The target is the quinol monooxygenase YgiN from Rhizobium.

Target sequence: MATNNNETAALAPTTYFIKFKVKPGKNADFEKAIGEVMDGVREKETGNVYCDLLRFPEDHQTYAIVERFKDVEASAIHAEGEHIETFKAAILKNDLLDGPPEVQDLAFIRSK

Starting nanobody, numbered sequentially along the chain: EVQLVESGGGLVQAGGSLRLSCVASGITRPSLQMAWYRQPPGNERDWVATIARSLITYADSVKGRFTVSRDNAKNTLYLQMNSLEPEDTATYYCWDHNTDIWGQGTLVTVSS

Backbone model:
């Protein structure tokens, strides 16, 4: 950024909550596909703080990802990663999702 | 202040193609999640496709025929519609999930 003083910078989201609704019978295929994403994150994304795959206990077709990146650049690197492109292809080819994902970005405030 | 404007609708013969555009204005950064919906005459609004970050998902009825893309530099979301059928006749709407803002819609009429 230029050397100007931007004292009112907008919140830069670095934390995401993502829900996936998975088609009946596709759970194992989905878990395999997302697991490869998470492997890529672990191996290649030094800017990832955490990335957890969760499933709702009373709705086994709904999964969540909770993830945080150290900064906006790290989040952008993740979004454009080759493992994300592979995941996108797997979702389409194997018809894994039962509707649109929900994605929310959040500003990081605090951790212990 | 955020506005979405759809364009590209019109009359087309069955088997034909159209490309719809949705231009966003009044935004400071690309929306995290956008979608296409359509409302057939006399019916409720139906989901067509979603783009969430780089992940694209489609309704079963359009999969393989419709393609979503986005140009973040132009703040434009596209819907390429191929192999159109009379059942695709509807007003197509662009929706920004993060702001809950809808465009005015663009009418697509598919005749045999």
């Amino acid at each position: 950024m230029a050397t100007n003083n931007n004292e009112t910078a907008a919140l830069a989201p670095t934390t995401y909550f993502i829900k996936f609704k998975v088609k009946p019978g596709k759970n194992a295929d989905f878990e395999k596909a997302i697991g490869e994403v998470m492997d890529g994150v672990r191996e290649k994304e030094t800017g990832n703080v955490y990335c957890d795959l969760l499933r709702f206990p009373e709705d086994h077709q709904t999964y969540a990802i909770v993830e945080r990146f150290k900064d906006v650049e790290a989040s952008a690197i993740h979004a454009e990663g080759e493992h994300i492109e592979t995941f996108k292809a797997a979702i389409l080819k194997n018809d894994l999702l039962d509707g649109p994902p929900e994605v929310q970005d959040l500003a990081f405030i605090r951790s212990k | 202040e955020v506005q979405l404007v759809e364009s590209g609708g019109g009359l087309v013969q069955a088997g034909g193609s159209l490309r719809l555009s949705c231009v966003a204005s009044g935004i400071t950064r690309p929306s995290l999640q956008m979608a296409w919906y359509r409302q057939p005459p006399g019916n409720e609004r139906d989901w067509v496709a979603t783009i969430a970050r780089s992940l694209i998902t489609y309704a079963d009825s359009v999969k393989g025929r419709f393609t979503v893309s986005r140009d973040n530099a132009k703040n434009t979301l596209y819907l390429q519609m191929n192999s159109l059928e009379p059942e695709d006749t509807a007003t197509y709407y662009c929706w920004d999930h993060n702001t809950d803002i809808w465009g005015q819609g663009t009418l697509v009429t598919v005749s045999s």

The structures and binding effects described here are all computed, and none is measured.

The first variant makes S54V in CDR2 of the starting binder, which cannot be placed reliably on the target. The predicted call is better binding. V54 rests against the target's helical A79 and I84, and its backbone hydrogen-bonds to K88. A nonpolar side chain probably suits this patch better than a hydroxyl. The variant becomes the incumbent, the best design so far.

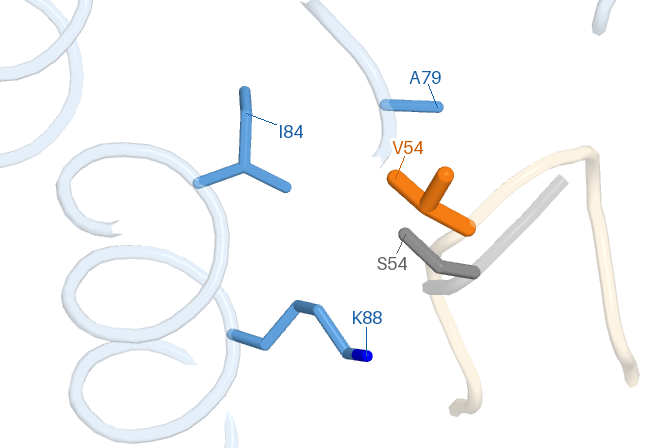
S54V beside target A79, I84 and K88, with the old side chain gray, the new one orange and target residues blue. Dashes in these pictures mark polar contacts in a single prediction; the text follows the consensus of the predictions, so the two can differ.

L55I alters the neighboring leucine, which touches target F20, F87, K88, I91 and P101. The predicted outcome is a gain in binding. I55 keeps F87, I91 and P101, and binder T57 reaches target P100, although V54 loses its hydrogen bond. Isoleucine branches nearer the backbone and may fit this hydrophobic site more neatly. The edit is kept.

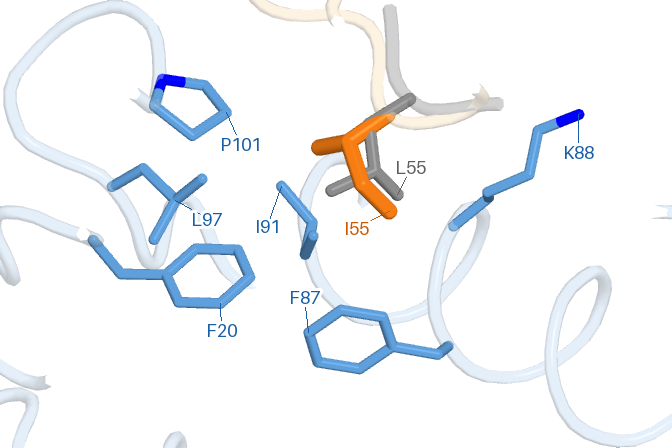
L55I among target F20, F87, I91 and P101.

L32H/R53I/V54D/I55L combines CDR1 and CDR2 edits. Binder L32 lies along target V103, Q104 and D105, while R53 touches Y16, forms a salt bridge with E67 and hydrogen-bonds to S75. V54 and I55 hold the nonpolar sites just described. Predicted affinity declines steeply from the incumbent's, and no reliable pose remains. Polar groups at 32 and 54 may be costly, but the edits cannot be separated.

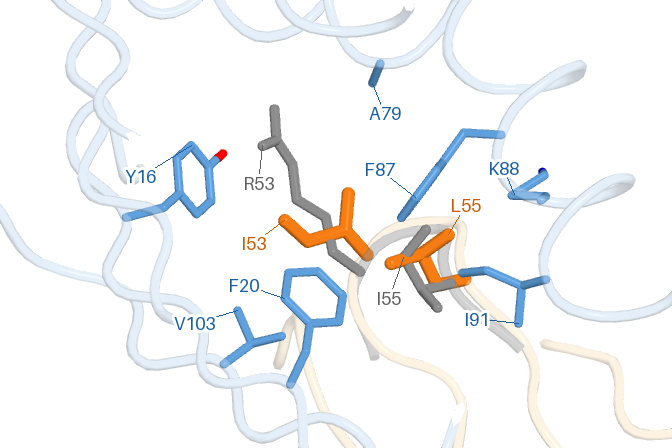
R53I and I55L near target Y16, F87, I91 and V103.

R53F changes only the arginine that meets target Y16, E67 and S75. The variant's predicted binding parallels the incumbent's. The pose shifts, setting F53 against target T8, L11, A12, P13 and A79 and bringing binder P30 and L32 onto L11 and P13. New nonpolar contacts may offset the lost polar ones. The incumbent stays.

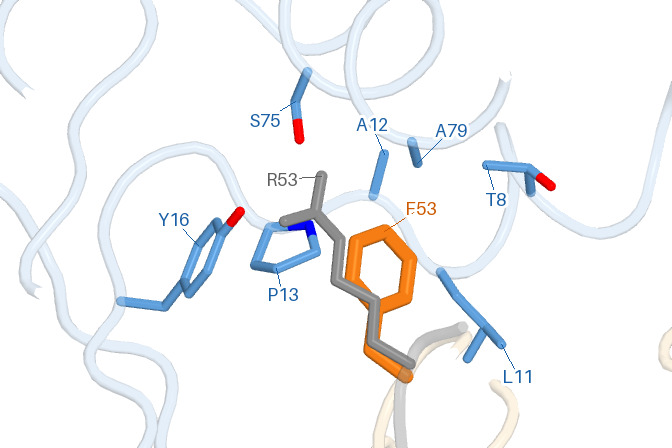
R53F with target L11, P13, Y16, S75 and A79.

R53Y/V54L/I55L/T57G replaces the same arginine, the two nonpolar residues after it, and the threonine on target P100. The modelled verdict is destabilizing for binding. Y53 meets target Y16, I18 and V103, L54 retains A79 and I84, L55 exchanges I91 for F20, and G57 loses P100. Undoing the isoleucine and removing the threonine side chain are plausible costs, though neither is isolated here.

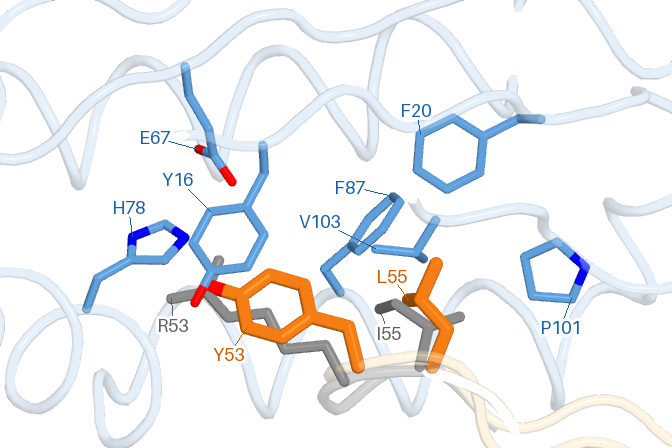
R53Y and I55L near target Y16, F20, F87 and V103.

T50L enlarges another CDR2 residue resting on target P100. The predicted call is much worse, and the binder no longer settles into a dependable pose. There may be too little room beside the proline for leucine.

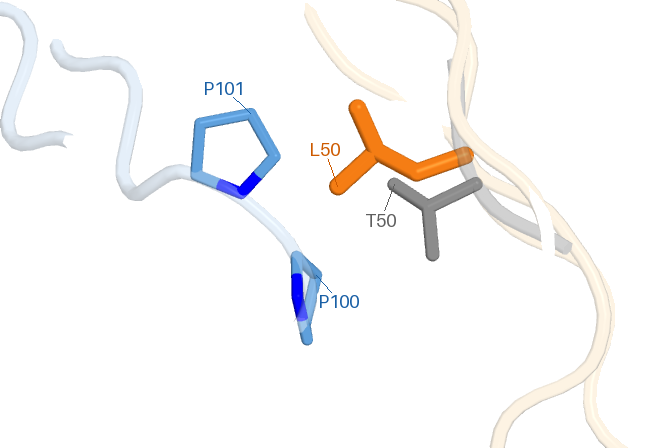
T50L beside target P100 and P101.

T50K puts a long, charged side chain at the same P100 contact. The outcome is a large predicted loss of binding. K50 still touches P100 and hydrogen-bonds to the backbone of target P101, but binder Q33 loses its own bond to that backbone, and R53 its bond to the backbone of S75. Together, the leucine and lysine results suggest that position 50 needs a compact residue.

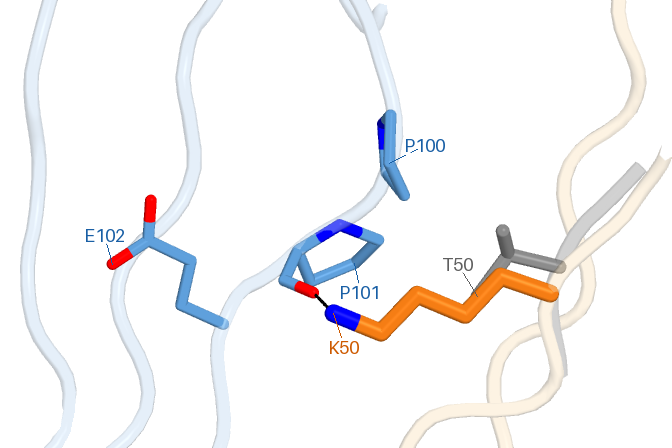
T50K with target P100, P101 and E102.

Y58K replaces the CDR2 tyrosine lying against target L92. Predicted affinity falls far below the incumbent's, with no trustworthy placement left. A broad ring probably covers this helical leucine in a way that a slender, charged chain cannot.

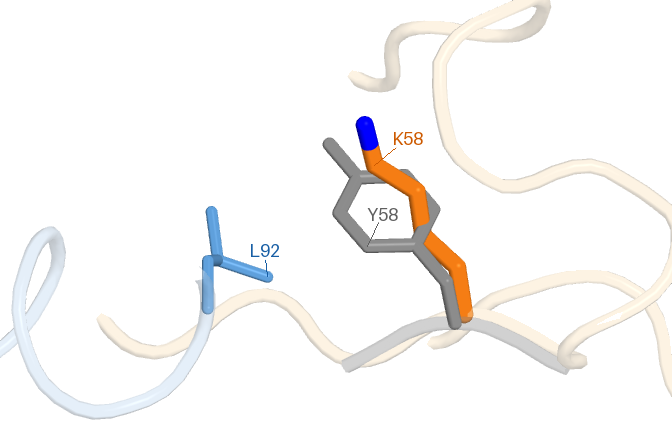
Y58K beside target L92.

H97K edits a CDR3 histidine that has no persistent contact with the target. This variant is predicted to outperform the incumbent. K97 only grazes target E102. Opposite charges may help, but so slight a contact does not fully explain the gain. The edit is carried forward.

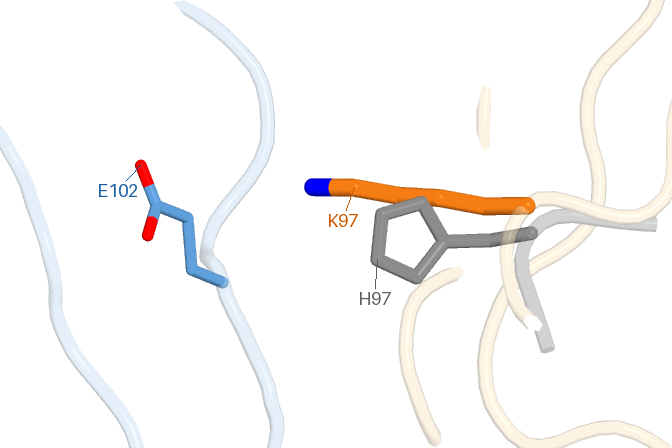
H97K near target E102.

R53E reverses the charge of the binder residue touching target Y16, E67 and S75. The modelled verdict is strongly destabilizing for binding. E53 sits close to E67, so repulsion likely replaces the salt bridge. This site can do without a positive charge, as phenylalanine shows, but appears to reject a negative one.

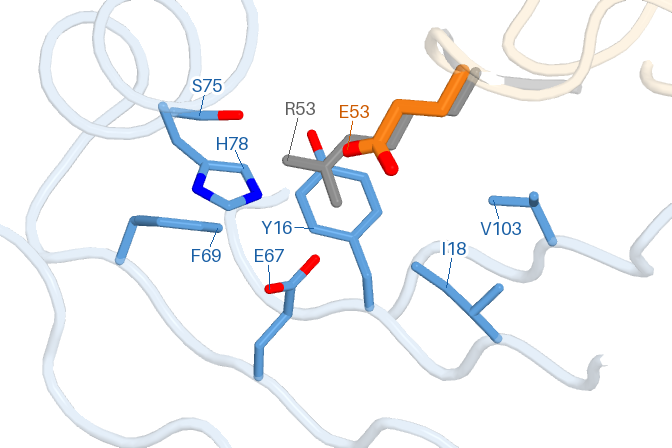
R53E among target Y16, I18, E67 and S75.

R29S shortens the CDR1 arginine that forms a salt bridge with target D105. The predicted call is worse. S29 makes no lasting contact, and a new one between binder L32 and target Y16 does not compensate. The lost charge pair is the likely cost.

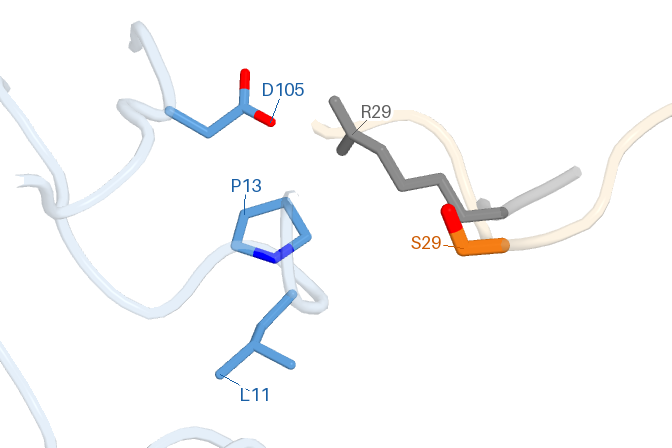
R29S with target L11, P13 and D105.

A52L adds bulk to the CDR2 alanine sitting on target P101. The predicted outcome is a severe loss of binding, and the pose becomes uncertain. The loop probably approaches the proline too closely to admit a leucine.

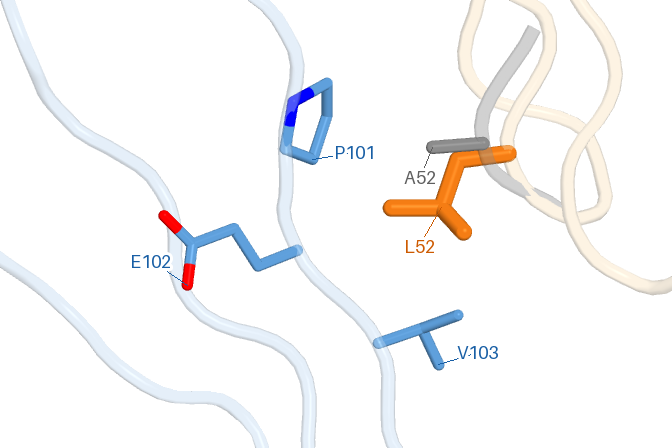
A52L beside target P101, E102 and V103.

I55M exchanges the isoleucine against target F87, I91 and P101 for an unbranched chain. Predicted affinity declines sharply. M55 keeps these partners and adds K88, while binder T57 loses target G99. The contacts alone do not explain so large a drop. Since leucine also trails isoleucine, the site seems to select for shape as well as hydrophobicity.

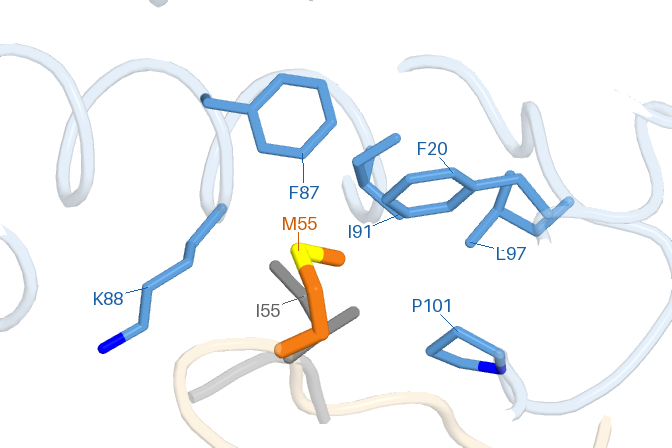
I55M among target F87, K88, I91 and P101.

V54K introduces a charge at the binder valine, which now touches target A79. The variant is predicted to underperform the incumbent by a wide margin, and it cannot be docked with confidence. Lysine probably suits this nonpolar spot poorly, as aspartate may have in the earlier combination.

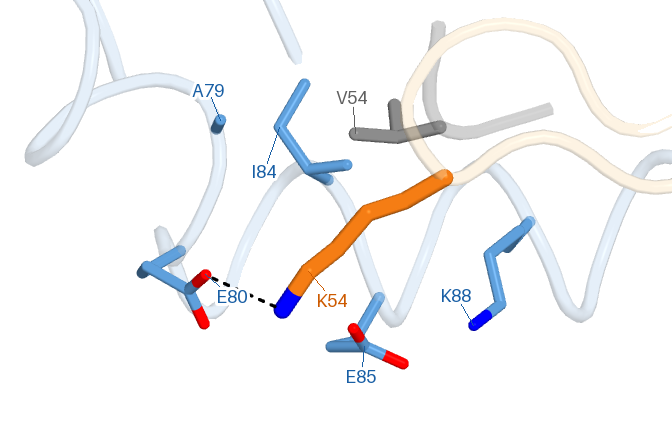
V54K near target A79, I84, E85 and K88.

M34L/R53L/I56E/N98E spans all three CDRs. Binder M34 and N98 have no regular target partners, R53 meets Y16, E67 and S75, and I56 brushes L92. The modelled verdict is stabilizing for binding. L53 nestles against target Y16, I18 and V103, E56 forms a salt bridge with K88, and V54 regains its backbone bond to K88. L34 and E98 still make no steady contact. Nonpolar packing at 53 and charge pairing at 56 are plausible contributors, but neither is tested alone. All four edits enter the incumbent.

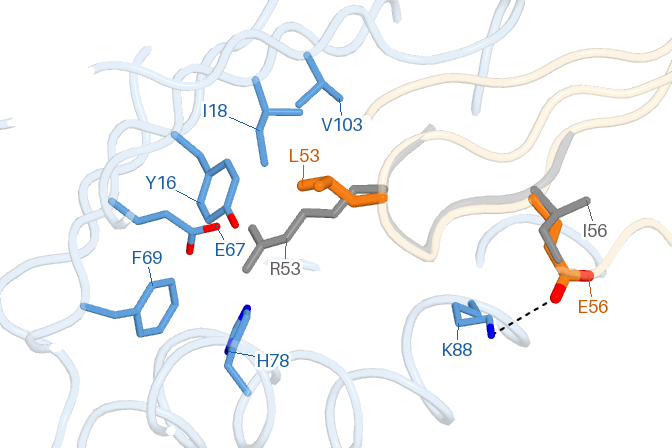
R53L and I56E with target Y16, I18, K88 and V103.

S31L replaces a CDR1 serine that has no consistent target partner. The predicted call is no real difference. L31 does not engage the target either, so its extra nonpolar surface presumably goes unused. The incumbent keeps serine.

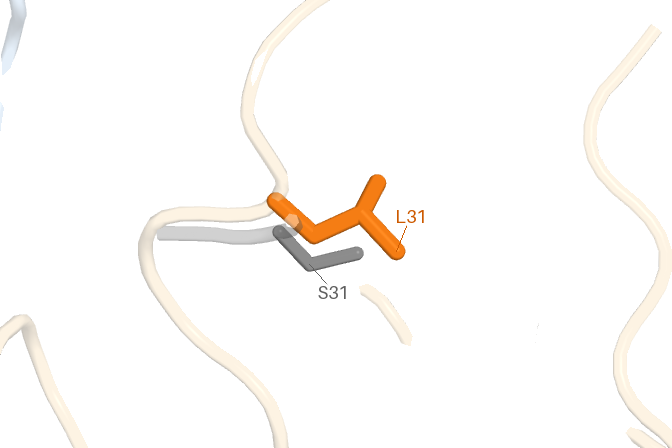
S31L, with no target residue close enough to be drawn.

R29K/L32S/A52V/Y58L changes the binder's salt bridge to target D105, its leucine along V103 to D105, its alanine on P101 and its tyrosine on L92. The outcome is a large predicted loss of binding. K29 preserves the bridge, but S32 loses contact and L58 scarcely reaches L92. V52 touches P101 and V103, while binder L53 loses Y16 and I18. Lost packing at 32 and 58 and crowding at 52 could each contribute.

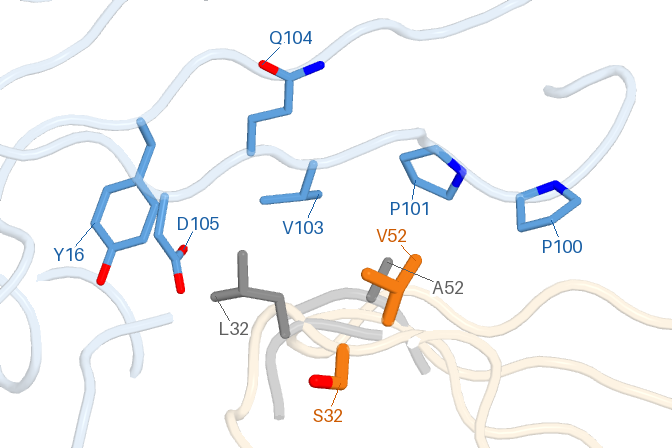
A52V and L32S near target Y16, P101, V103 and D105.

The best design overall carries M34L/R53L/S54V/L55I/I56E/H97K/N98E. It is predicted to bind far better than the start, with a confidently modelled interface.

Final sequence: EVQLVESGGGLVQAGGSLRLSCVASGITRPSLQLAWYRQPPGNERDWVATIALVIETYADSVKGRFTVSRDNAKNTLYLQMNSLEPEDTATYYCWDKETDIWGQGTLVTVSS

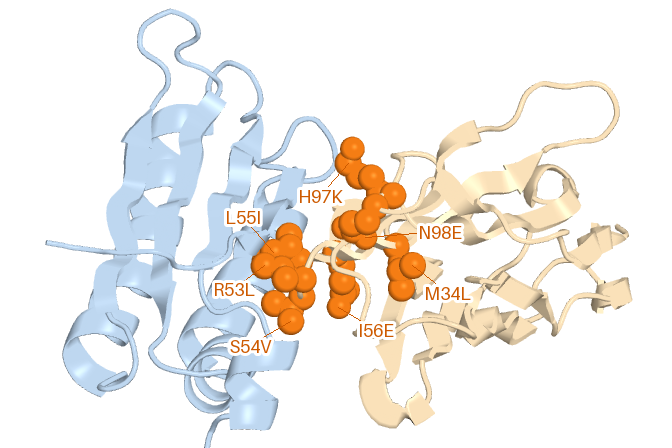
The final complex, with the target pale blue, the binder pale orange and side chains that differ from the start as orange spheres.

The predictions favor a binder whose CDR2 fits the target's nonpolar surface closely. Compact T50 and A52 sit on target P100 and P101, with binder T57 and framework W47 also covering P100. Position 55 favors isoleucine against target F87, I91 and P101, and position 58 favors tyrosine over L92. Valine works at 54, its backbone bonded to target K88. Position 53 accommodates arginine, phenylalanine with a shifted pose or, in the best combination, leucine against target Y16, I18 and V103. In CDR1, L32 covers the target strand from V103 to D105, and Q33 bonds to the backbone of V103.

Around this core, the predictions favor complementary charges: binder R29 with target D105, E56 with K88 and, more tentatively, K97 near E102. They disfavor bulk at 50 and 52, a negative charge at 53, lysine at 54 or 58, methionine at 55 and loss of the positive charge at 29.